Engineer: This site on a HIRAN domain-containing protein sets a hydrophobic patch among charged side chains, so a binder has to cover nonpolar surface while accommodating the charges around it.

The target is: MANTASSICVVEETTVAGTRHVPGVAEMAEGYAKGERFSLVRDAANRFDPWAVEVRDGQDRRIGYVSCECNEFVGRLLDGGKSVEGRLTSREQVGAWCRLVMEVHLND

The starting design, an 80-residue helical minibinder, is: MSEKMKKEIDKNVKELKKFLKVAERMRKEGKSGNEIRKEKRKFLKPFFDIIEKLSTKEFIYFFERARDTHREIKKLIKQN

Co-folded model of the target and the binder:
């Protein structure tokens, strides 16, 4: 298998939304390094936002959602069968919760 | 990629550039970033549909040509 899989950054900076509603997220985040890969999972049945996209860590735990500023864009890529993922760029502990910022990458 | 698809992609890049002009005018008129975001959703609805239908390589062709315009629109939306 070639080690030349390429990706392009399609969202340069976005916050993982809703982390303050995930029990234990601050403890989970202590284990994330810069570049941590997040899977992006379409939540098409979400009754509050039809473009909801879950952000999940490498243990398949939901840590939040793609921000509504770009979730339709990301959701359209996913619905079109494209391979997209999140990549952690910064984390910050804020009291009992955490602020996670990521890029979204499209794999070619 | 077919010449037909290339022309359709180029048409959509052109439409995005038209929206940038609209967004610039809205900002000069004192419209908020939220108002511009709402107008973007209406104006670019067909644009979202084409994103879903493109192959990965077609999308990359589109994105590379649209990237700077997208960045400028985001700046206008985020201005205080």
């Amino acid at each position: 298998m070639a080690n030349t899989a390429s990706s392009i950054c399609v969202v340069e900076e976005t916050t993982v939304a809703g982390t303050r509603h995930v029990p234990g997220v601050a403890e989970m985040a202590e284990g994330y390094a810069k570049g941590e890969r997040f899977s992006l999972v379409r939540d098409a049945a979400n009754r509050f936002d039809p473009w909801a996209v879950e952000v999940r860590d490498g243990q398949d735990r939901r840590i939040g959602y793609v921000s509504c500023e770009c979730n339709e864009f990301v959701g359209r890529l996913l619905d079109g069968g494209k391979s997209v993922e999140g990549r952690l760029t910064s984390r910050e502990q804020v009291g009992a919760w955490c602020r996670l910022v990521m890029e979204v990458h499209l794999n070619d | 990629m077919s010449e037909k698809m290339k022309k359709e992609i180029d048409k959509n890049v052109k439409e995005l550039k038209k929206f940038l002009k609209v967004a610039e005018r809205m900002r000069k008129e004192g419209k908020s970033g939220n108002e511009i975001r709402k107008e973007k959703r209406k104006f670019l609805k067909p644009f979202f549909d084409i994103i879903e239908k493109l192959s990965t390589k077609e999308f990359i062709y589109f994105f590379e040509r649209a990237r700077d315009t997208h960045r400028e629109i985001k700046k206008l939306i985020k201005q205080n």

How do they meet?

Analyst: All structures and binding effects here come from computational prediction, not laboratory measurement. Phe48 and Ile51 in the binder's second helix, with Phe59 and Phe63 in its third, cover a patch that includes target Ile8, Val10, Phe73, Leu77 and Leu106. Salt bridges reach target Glu12, Glu72 and Arg76.

Engineer: Binder Arg37, in the second helix, only grazes target Glu69. What does p.Arg37Ile do?

Analyst: Predicted affinity is about the same. Ile37 rests against target Cys68 and Glu69, but contacts with target Lys82 and Leu106 are lost elsewhere, perhaps offsetting the gain. The start remains the running best.

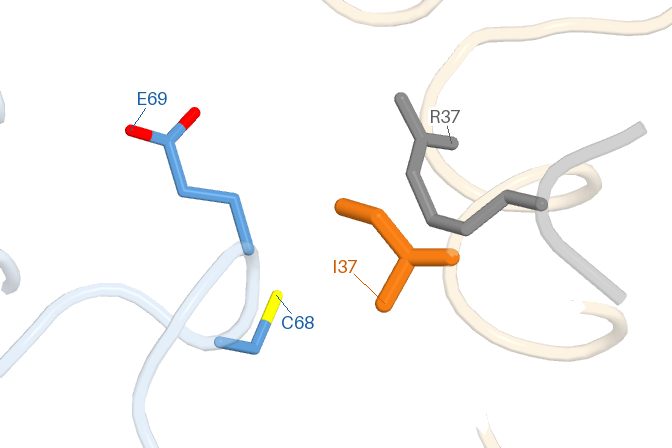
The p.Arg37Ile substitution beside target Cys68 and Glu69, with the old side chain gray, the new orange and target residues blue. Each close-up shows one of several predicted models, with close polar atoms joined by dashes; a bond that most other predictions lack is treated as absent in the text.

Engineer: Binder Asp49 and Glu52, further along that helix, both form salt bridges with target Arg76. What about p.Asp49Asn with p.Glu52Gln?

Analyst: The pair is expected neither to help nor to hurt. Both amides hydrogen-bond to that arginine, and Gln52 still lies against target Asp79, so neutral groups of similar shape apparently suffice.

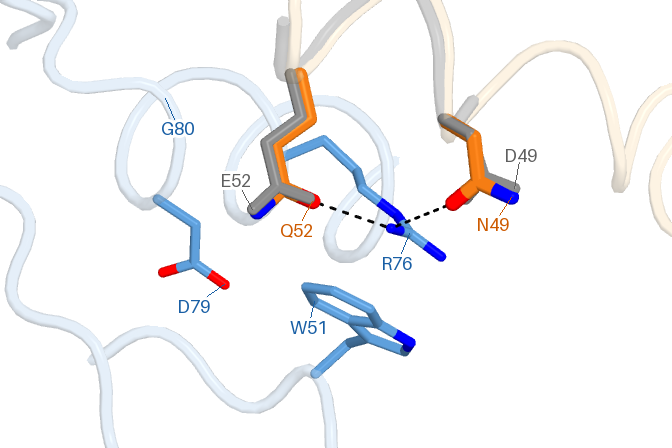
Substitutions p.Glu52Gln and p.Asp49Asn with target Trp51, Arg76, Asp79 and Gly80.

Engineer: Binder Lys74, in the third helix, has no stable partner. And p.Lys74Leu?

Analyst: Predicted affinity rises, and this variant becomes the running best. Leu74 meets target Glu69, while binder Arg37 gains contact with target Cys68, Lys40 bonds to the target's Glu69 backbone, and Arg41 pairs with target Asp49. Leucine may offer a nonpolar surface that settles the neighbouring target loop against both helices.

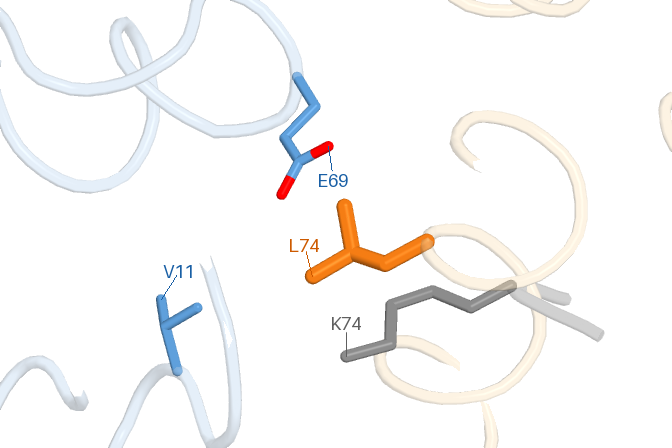
Substitution p.Lys74Leu near target Val11 and Glu69.

Engineer: With Leu74 carried forward, binder Asp49 pairs with target Arg76, and binder Arg71 with target Glu12. How do p.Asp49Glu and p.Arg71Lys fare?

Analyst: The model sees little difference. Lys71 preserves its salt bridge, while Glu49 hardly reaches Arg76, suggesting that the bridge from position 49 is dispensable.

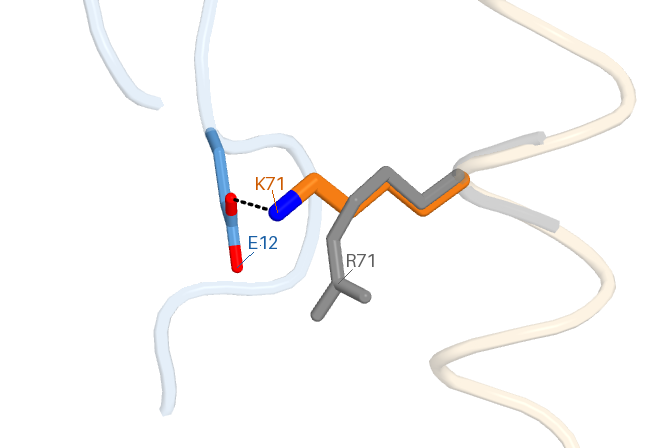
Substitution p.Arg71Lys beside target Glu12.

Engineer: Ser55, in a binder loop, brushes target Lys82, and third-helix His70 rests on target Phe73. What follows from p.Ser55Arg with p.His70Asn?

Analyst: The variant is less likely to bind, by the model. Arg55 still only brushes the lysine, Asn70 has no lasting contact, and the second-helix contacts that arrived with Leu74 disappear. Losing the histidine ring may matter, though neither substitution is isolated.

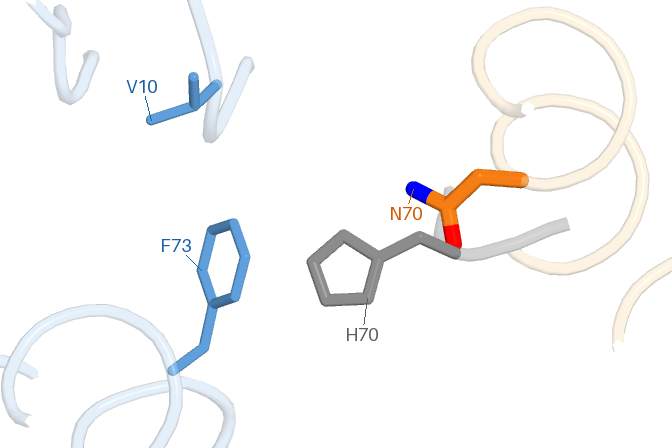
Substitution p.His70Asn with target Val10 and Phe73.

Engineer: Binder Ile51 covers target Phe73, Arg76 and Leu77, while Glu52 spans target Arg76 and Asp79. What about p.Ile51Met with p.Glu52His?

Analyst: Predicted affinity falls sharply. Met51 keeps the same partners, but His52 gives up the salt bridge and merely skims target Gly80 and Lys82. That makes histidine the likelier cause, without clearing methionine.

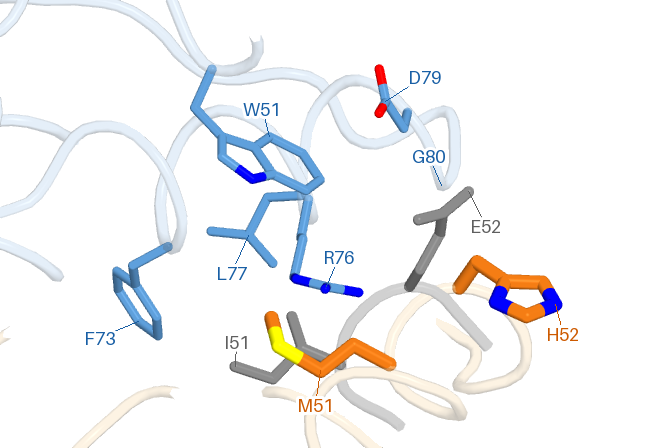
Substitutions p.Ile51Met and p.Glu52His among target Phe73, Arg76, Leu77 and Asp79.

Engineer: Binder Arg37 now lies against target Cys68 and Glu69, and binder Arg67 bonds to the backbone of target Cys9. And p.Arg37Met with p.Arg67Ser?

Analyst: Modelled binding holds steady. Met37 retains the Cys68 contact and Ser67 has no consistent partner, so the bond to that target strand seems to contribute little.

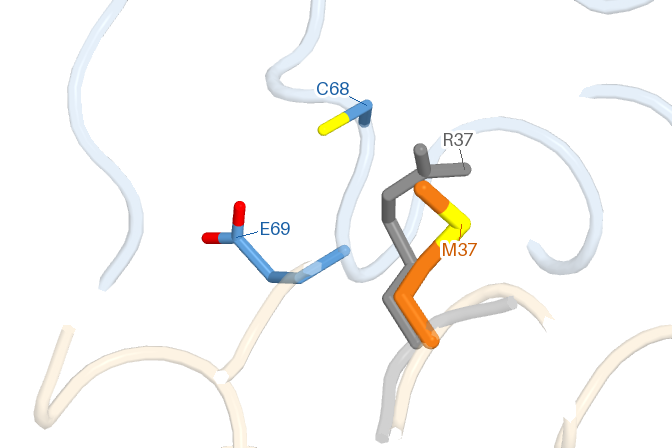
Substitution p.Arg37Met beside target Cys68 and Glu69.

Engineer: Binder Phe59 sits among target Val10, Phe73, Leu77 and Leu106. What if p.Phe59Tyr accompanies p.Arg37Gln, at the target's Cys68 loop?

Analyst: Together they are expected to hurt badly. Gln37 bonds to the Cys68 backbone, and Tyr59 keeps the same neighbours, while binder Phe63 leaves target Phe73. Burying a hydroxyl in nonpolar surroundings is a plausible cost, but the two effects are not separated.

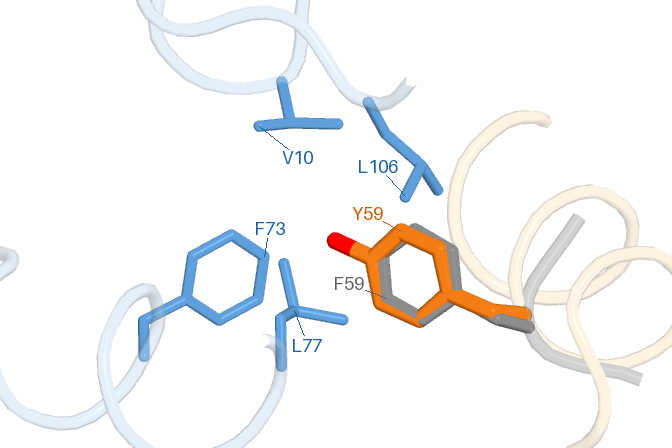
Substitution p.Phe59Tyr among target Val10, Phe73, Leu77 and Leu106.

Engineer: What does p.Glu52Asp do alone, shortening the binder side chain that touches target Arg76 and Asp79?

Analyst: Binding becomes far less likely, by the model. Asp52 keeps the salt bridge but no longer rests on Asp79, and binder Lys40 and Arg41 lose their links to target Glu69 and Asp49. Charge alone seems insufficient, and the shorter reach may shift the helix.

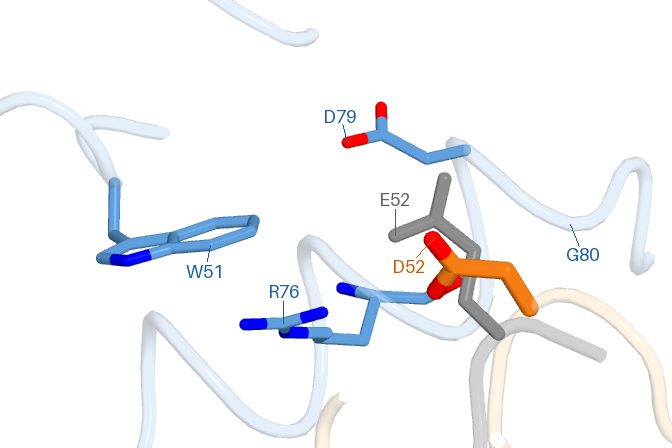
Substitution p.Glu52Asp with target Trp51, Arg76, Asp79 and Gly80.

Engineer: And p.Asp49Lys with p.Glu52His, replacing both binder acids that pair with target Arg76?

Analyst: There is a large fall in predicted affinity. Lys49 and His52 each make only glancing contact with the arginine, which probably suffers from having neither as a polar partner.

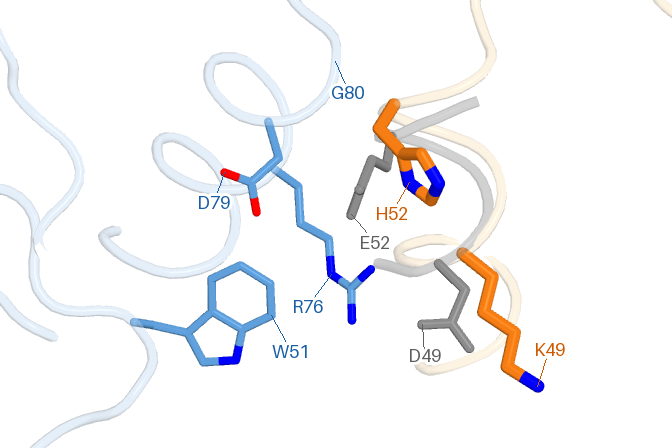
Substitutions p.Glu52His and p.Asp49Lys with target Trp51, Arg76, Asp79 and Gly80.

Engineer: What about p.Asp49Lys by itself, changing just that partner of target Arg76?

Analyst: Predicted affinity is essentially unchanged. Lys49 scarcely meets the arginine, but binder Glu52 remains. This points to His52 as the main liability in the preceding pair.

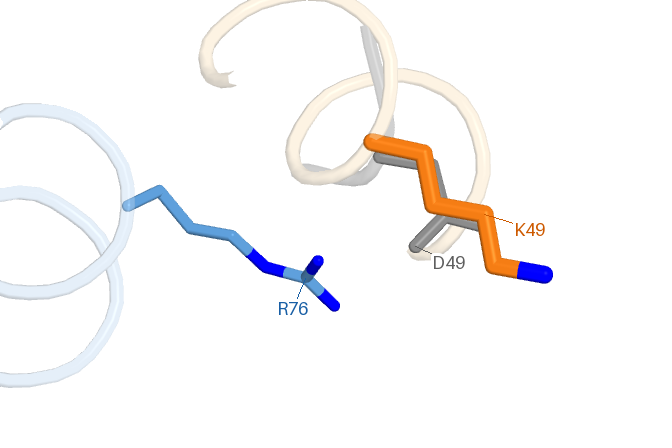
Substitution p.Asp49Lys beside target Arg76.

Engineer: In the binder's third helix, Arg71 pairs with target Glu12 and Ile77 leans on target Glu69. How do p.Arg71Leu and p.Ile77Arg fare?

Analyst: The model makes this variant much less likely to bind. Leu71 touches Glu12 without a salt bridge. Arg77 bonds to the backbone of target Cys68 and Glu69, yet binder Arg37 and Lys40 lose contacts there. The missing bridge or crowding at the loop could be responsible.

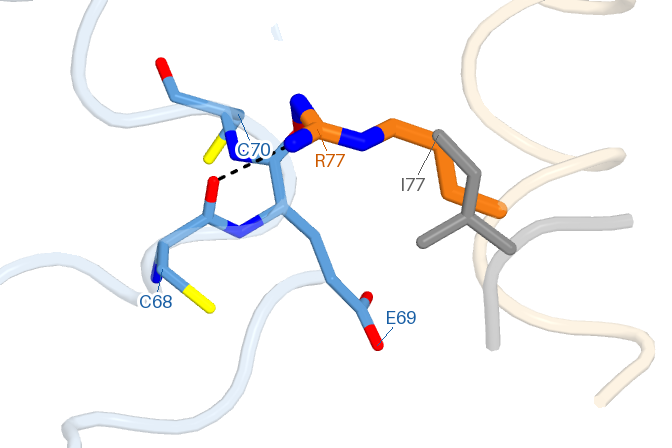
Substitution p.Ile77Arg beside target Cys68, Glu69 and Cys70.

Engineer: And p.His70Tyr with p.Ile77Lys, where the binder touches target Phe73 and Glu69, respectively?

Analyst: They are expected to hurt. Both new residues keep those partners, and backbone bonds to target Lys82 appear, but the second-helix contacts gained with Leu74 go. The binder may tilt away from the target's Glu69 loop, through either substitution.

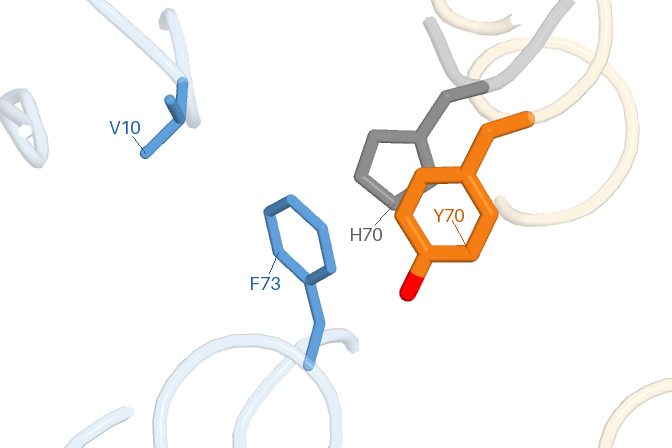
Substitution p.His70Tyr with target Val10 and Phe73.

Engineer: Binder Glu52 and Arg71 form salt bridges with target Arg76 and Glu12. What happens with p.Glu52Asn and p.Arg71Asn?

Analyst: Predicted affinity falls. Binder Asn52 touches Arg76 but loses target Asp79, and binder Asn71 hydrogen-bonds to Glu12. These short amides probably replace the longer charged groups poorly, though their shares are unknown.

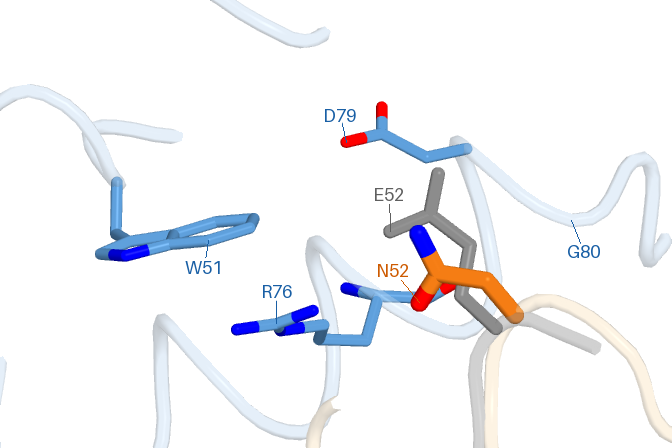
Substitution p.Glu52Asn with target Trp51, Arg76, Asp79 and Gly80.

Engineer: What of p.Arg37Tyr, against target Cys68 and Glu69, together with p.Glu52Lys, at the bridge to target Arg76?

Analyst: The expected harm is large. Tyr37 keeps both loop partners and adds a backbone bond to Cys68. Lys52 touches target Asp79 but loses Arg76, and placing a positive charge near that arginine is the likelier problem.

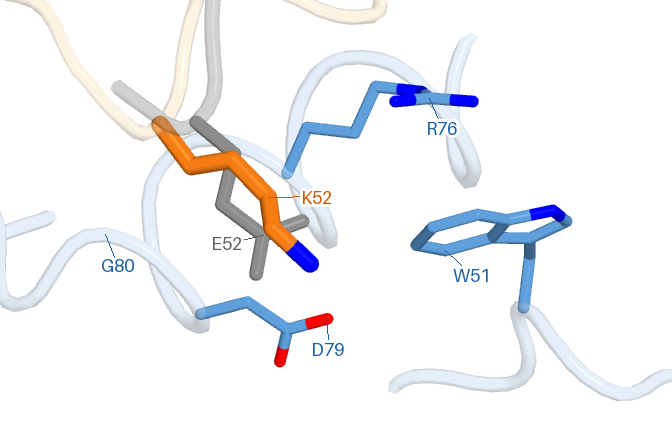
Substitution p.Glu52Lys with target Trp51, Arg76, Asp79 and Gly80.

Engineer: Binder Lys78, near the third helix's end, bonds to the backbone of target Glu13 and touches target Glu69. What about p.Lys78Gln with p.Arg37Ile, which also faces Glu69 and Cys68?

Analyst: This variant is more likely to bind, by the model, and becomes the running best. Ile37 retains the loop contacts. Gln78 keeps the lysine's interactions and adds a hydrogen bond to Glu69, while binder His70 gains one to the backbone of target Val10. Glutamine may explain the gain, but isoleucine's neutral result predates Leu74, so neither gets sole credit.

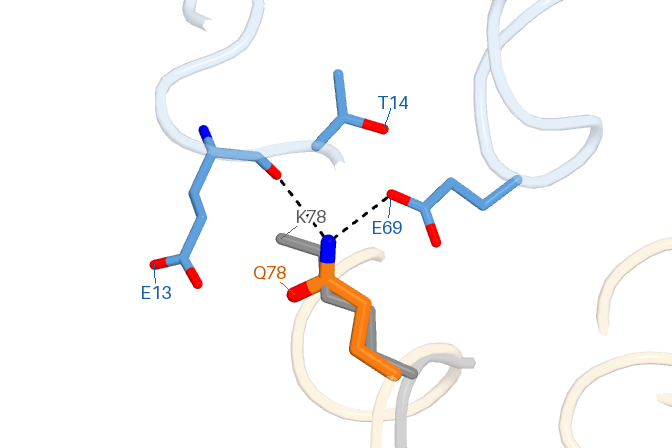
Substitution p.Lys78Gln with target Glu13, Thr14 and Glu69.

Engineer: With Ile37, Leu74 and Gln78 in the binder, Ile77 still rests on target Glu69. What does p.Ile77Arg do alone?

Analyst: Predicted affinity drops steeply. Arg77 still touches Glu69, but binder Leu74 loses that contact, and His70 and Gln78 lose their bonds to the target backbone. A long, charged side chain seems to disrupt the local fit, even beside an acid.

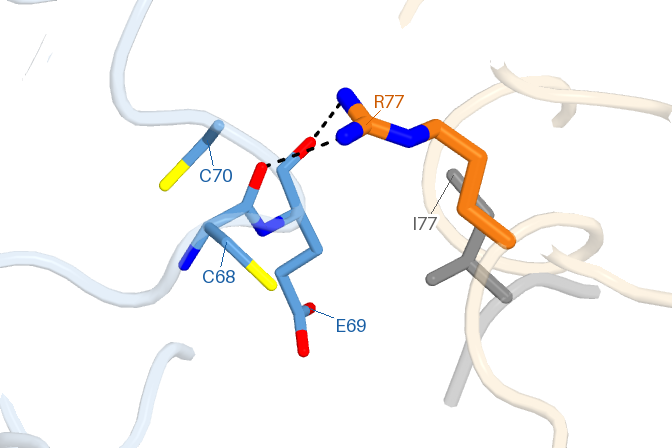
Substitution p.Ile77Arg with target Cys68, Glu69 and Cys70.

Engineer: Which design ranks highest overall?

Analyst: The one carrying p.Arg37Ile, p.Lys74Leu and p.Lys78Gln. By the model, it is far more likely to bind than the start, and its interface is confidently predicted. Its sequence is: MSEKMKKEIDKNVKELKKFLKVAERMRKEGKSGNEIIKEKRKFLKPFFDIIEKLSTKEFIYFFERARDTHREILKLIQQN

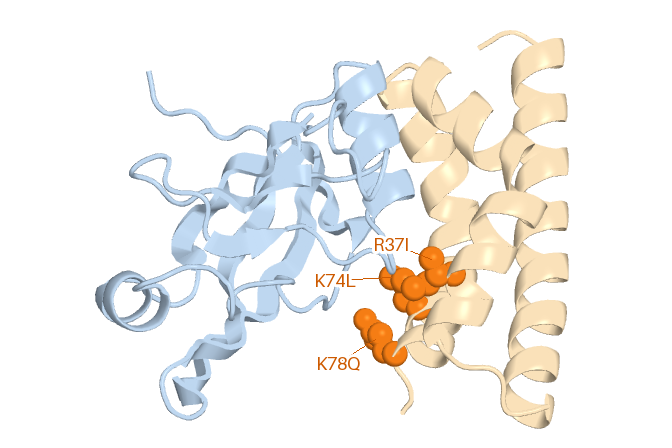
The whole final complex, with the target pale blue, the binder pale orange and side chains that differ from the start as orange spheres.

Engineer: So what does this target want from a binder?

Analyst: The predictions favor a nonpolar core, with binder Phe48, Ile51, Phe59 and Phe63 around target Phe73, although none of these is varied alone. At binder position 52 they favor glutamate, apparently because it is long enough to engage target Arg76 while lying against Asp79. Glutamine is tolerated there in one paired variant.

Around target Glu69, they favor aliphatic side chains at binder positions 74 and 77, and glutamine at 78 together with isoleucine at 37. Binder His70 and a positive residue at 71 look worth keeping, on evidence from pairs only, while positions 49 and 67 appear permissive.

The predictions argue against aspartate at 52 and arginine at 77 and, less directly, against histidine, lysine or asparagine at 52, lysine at 77 and tyrosine at 59. On this surface, a complementary charge appears useful only when the side chain also fits.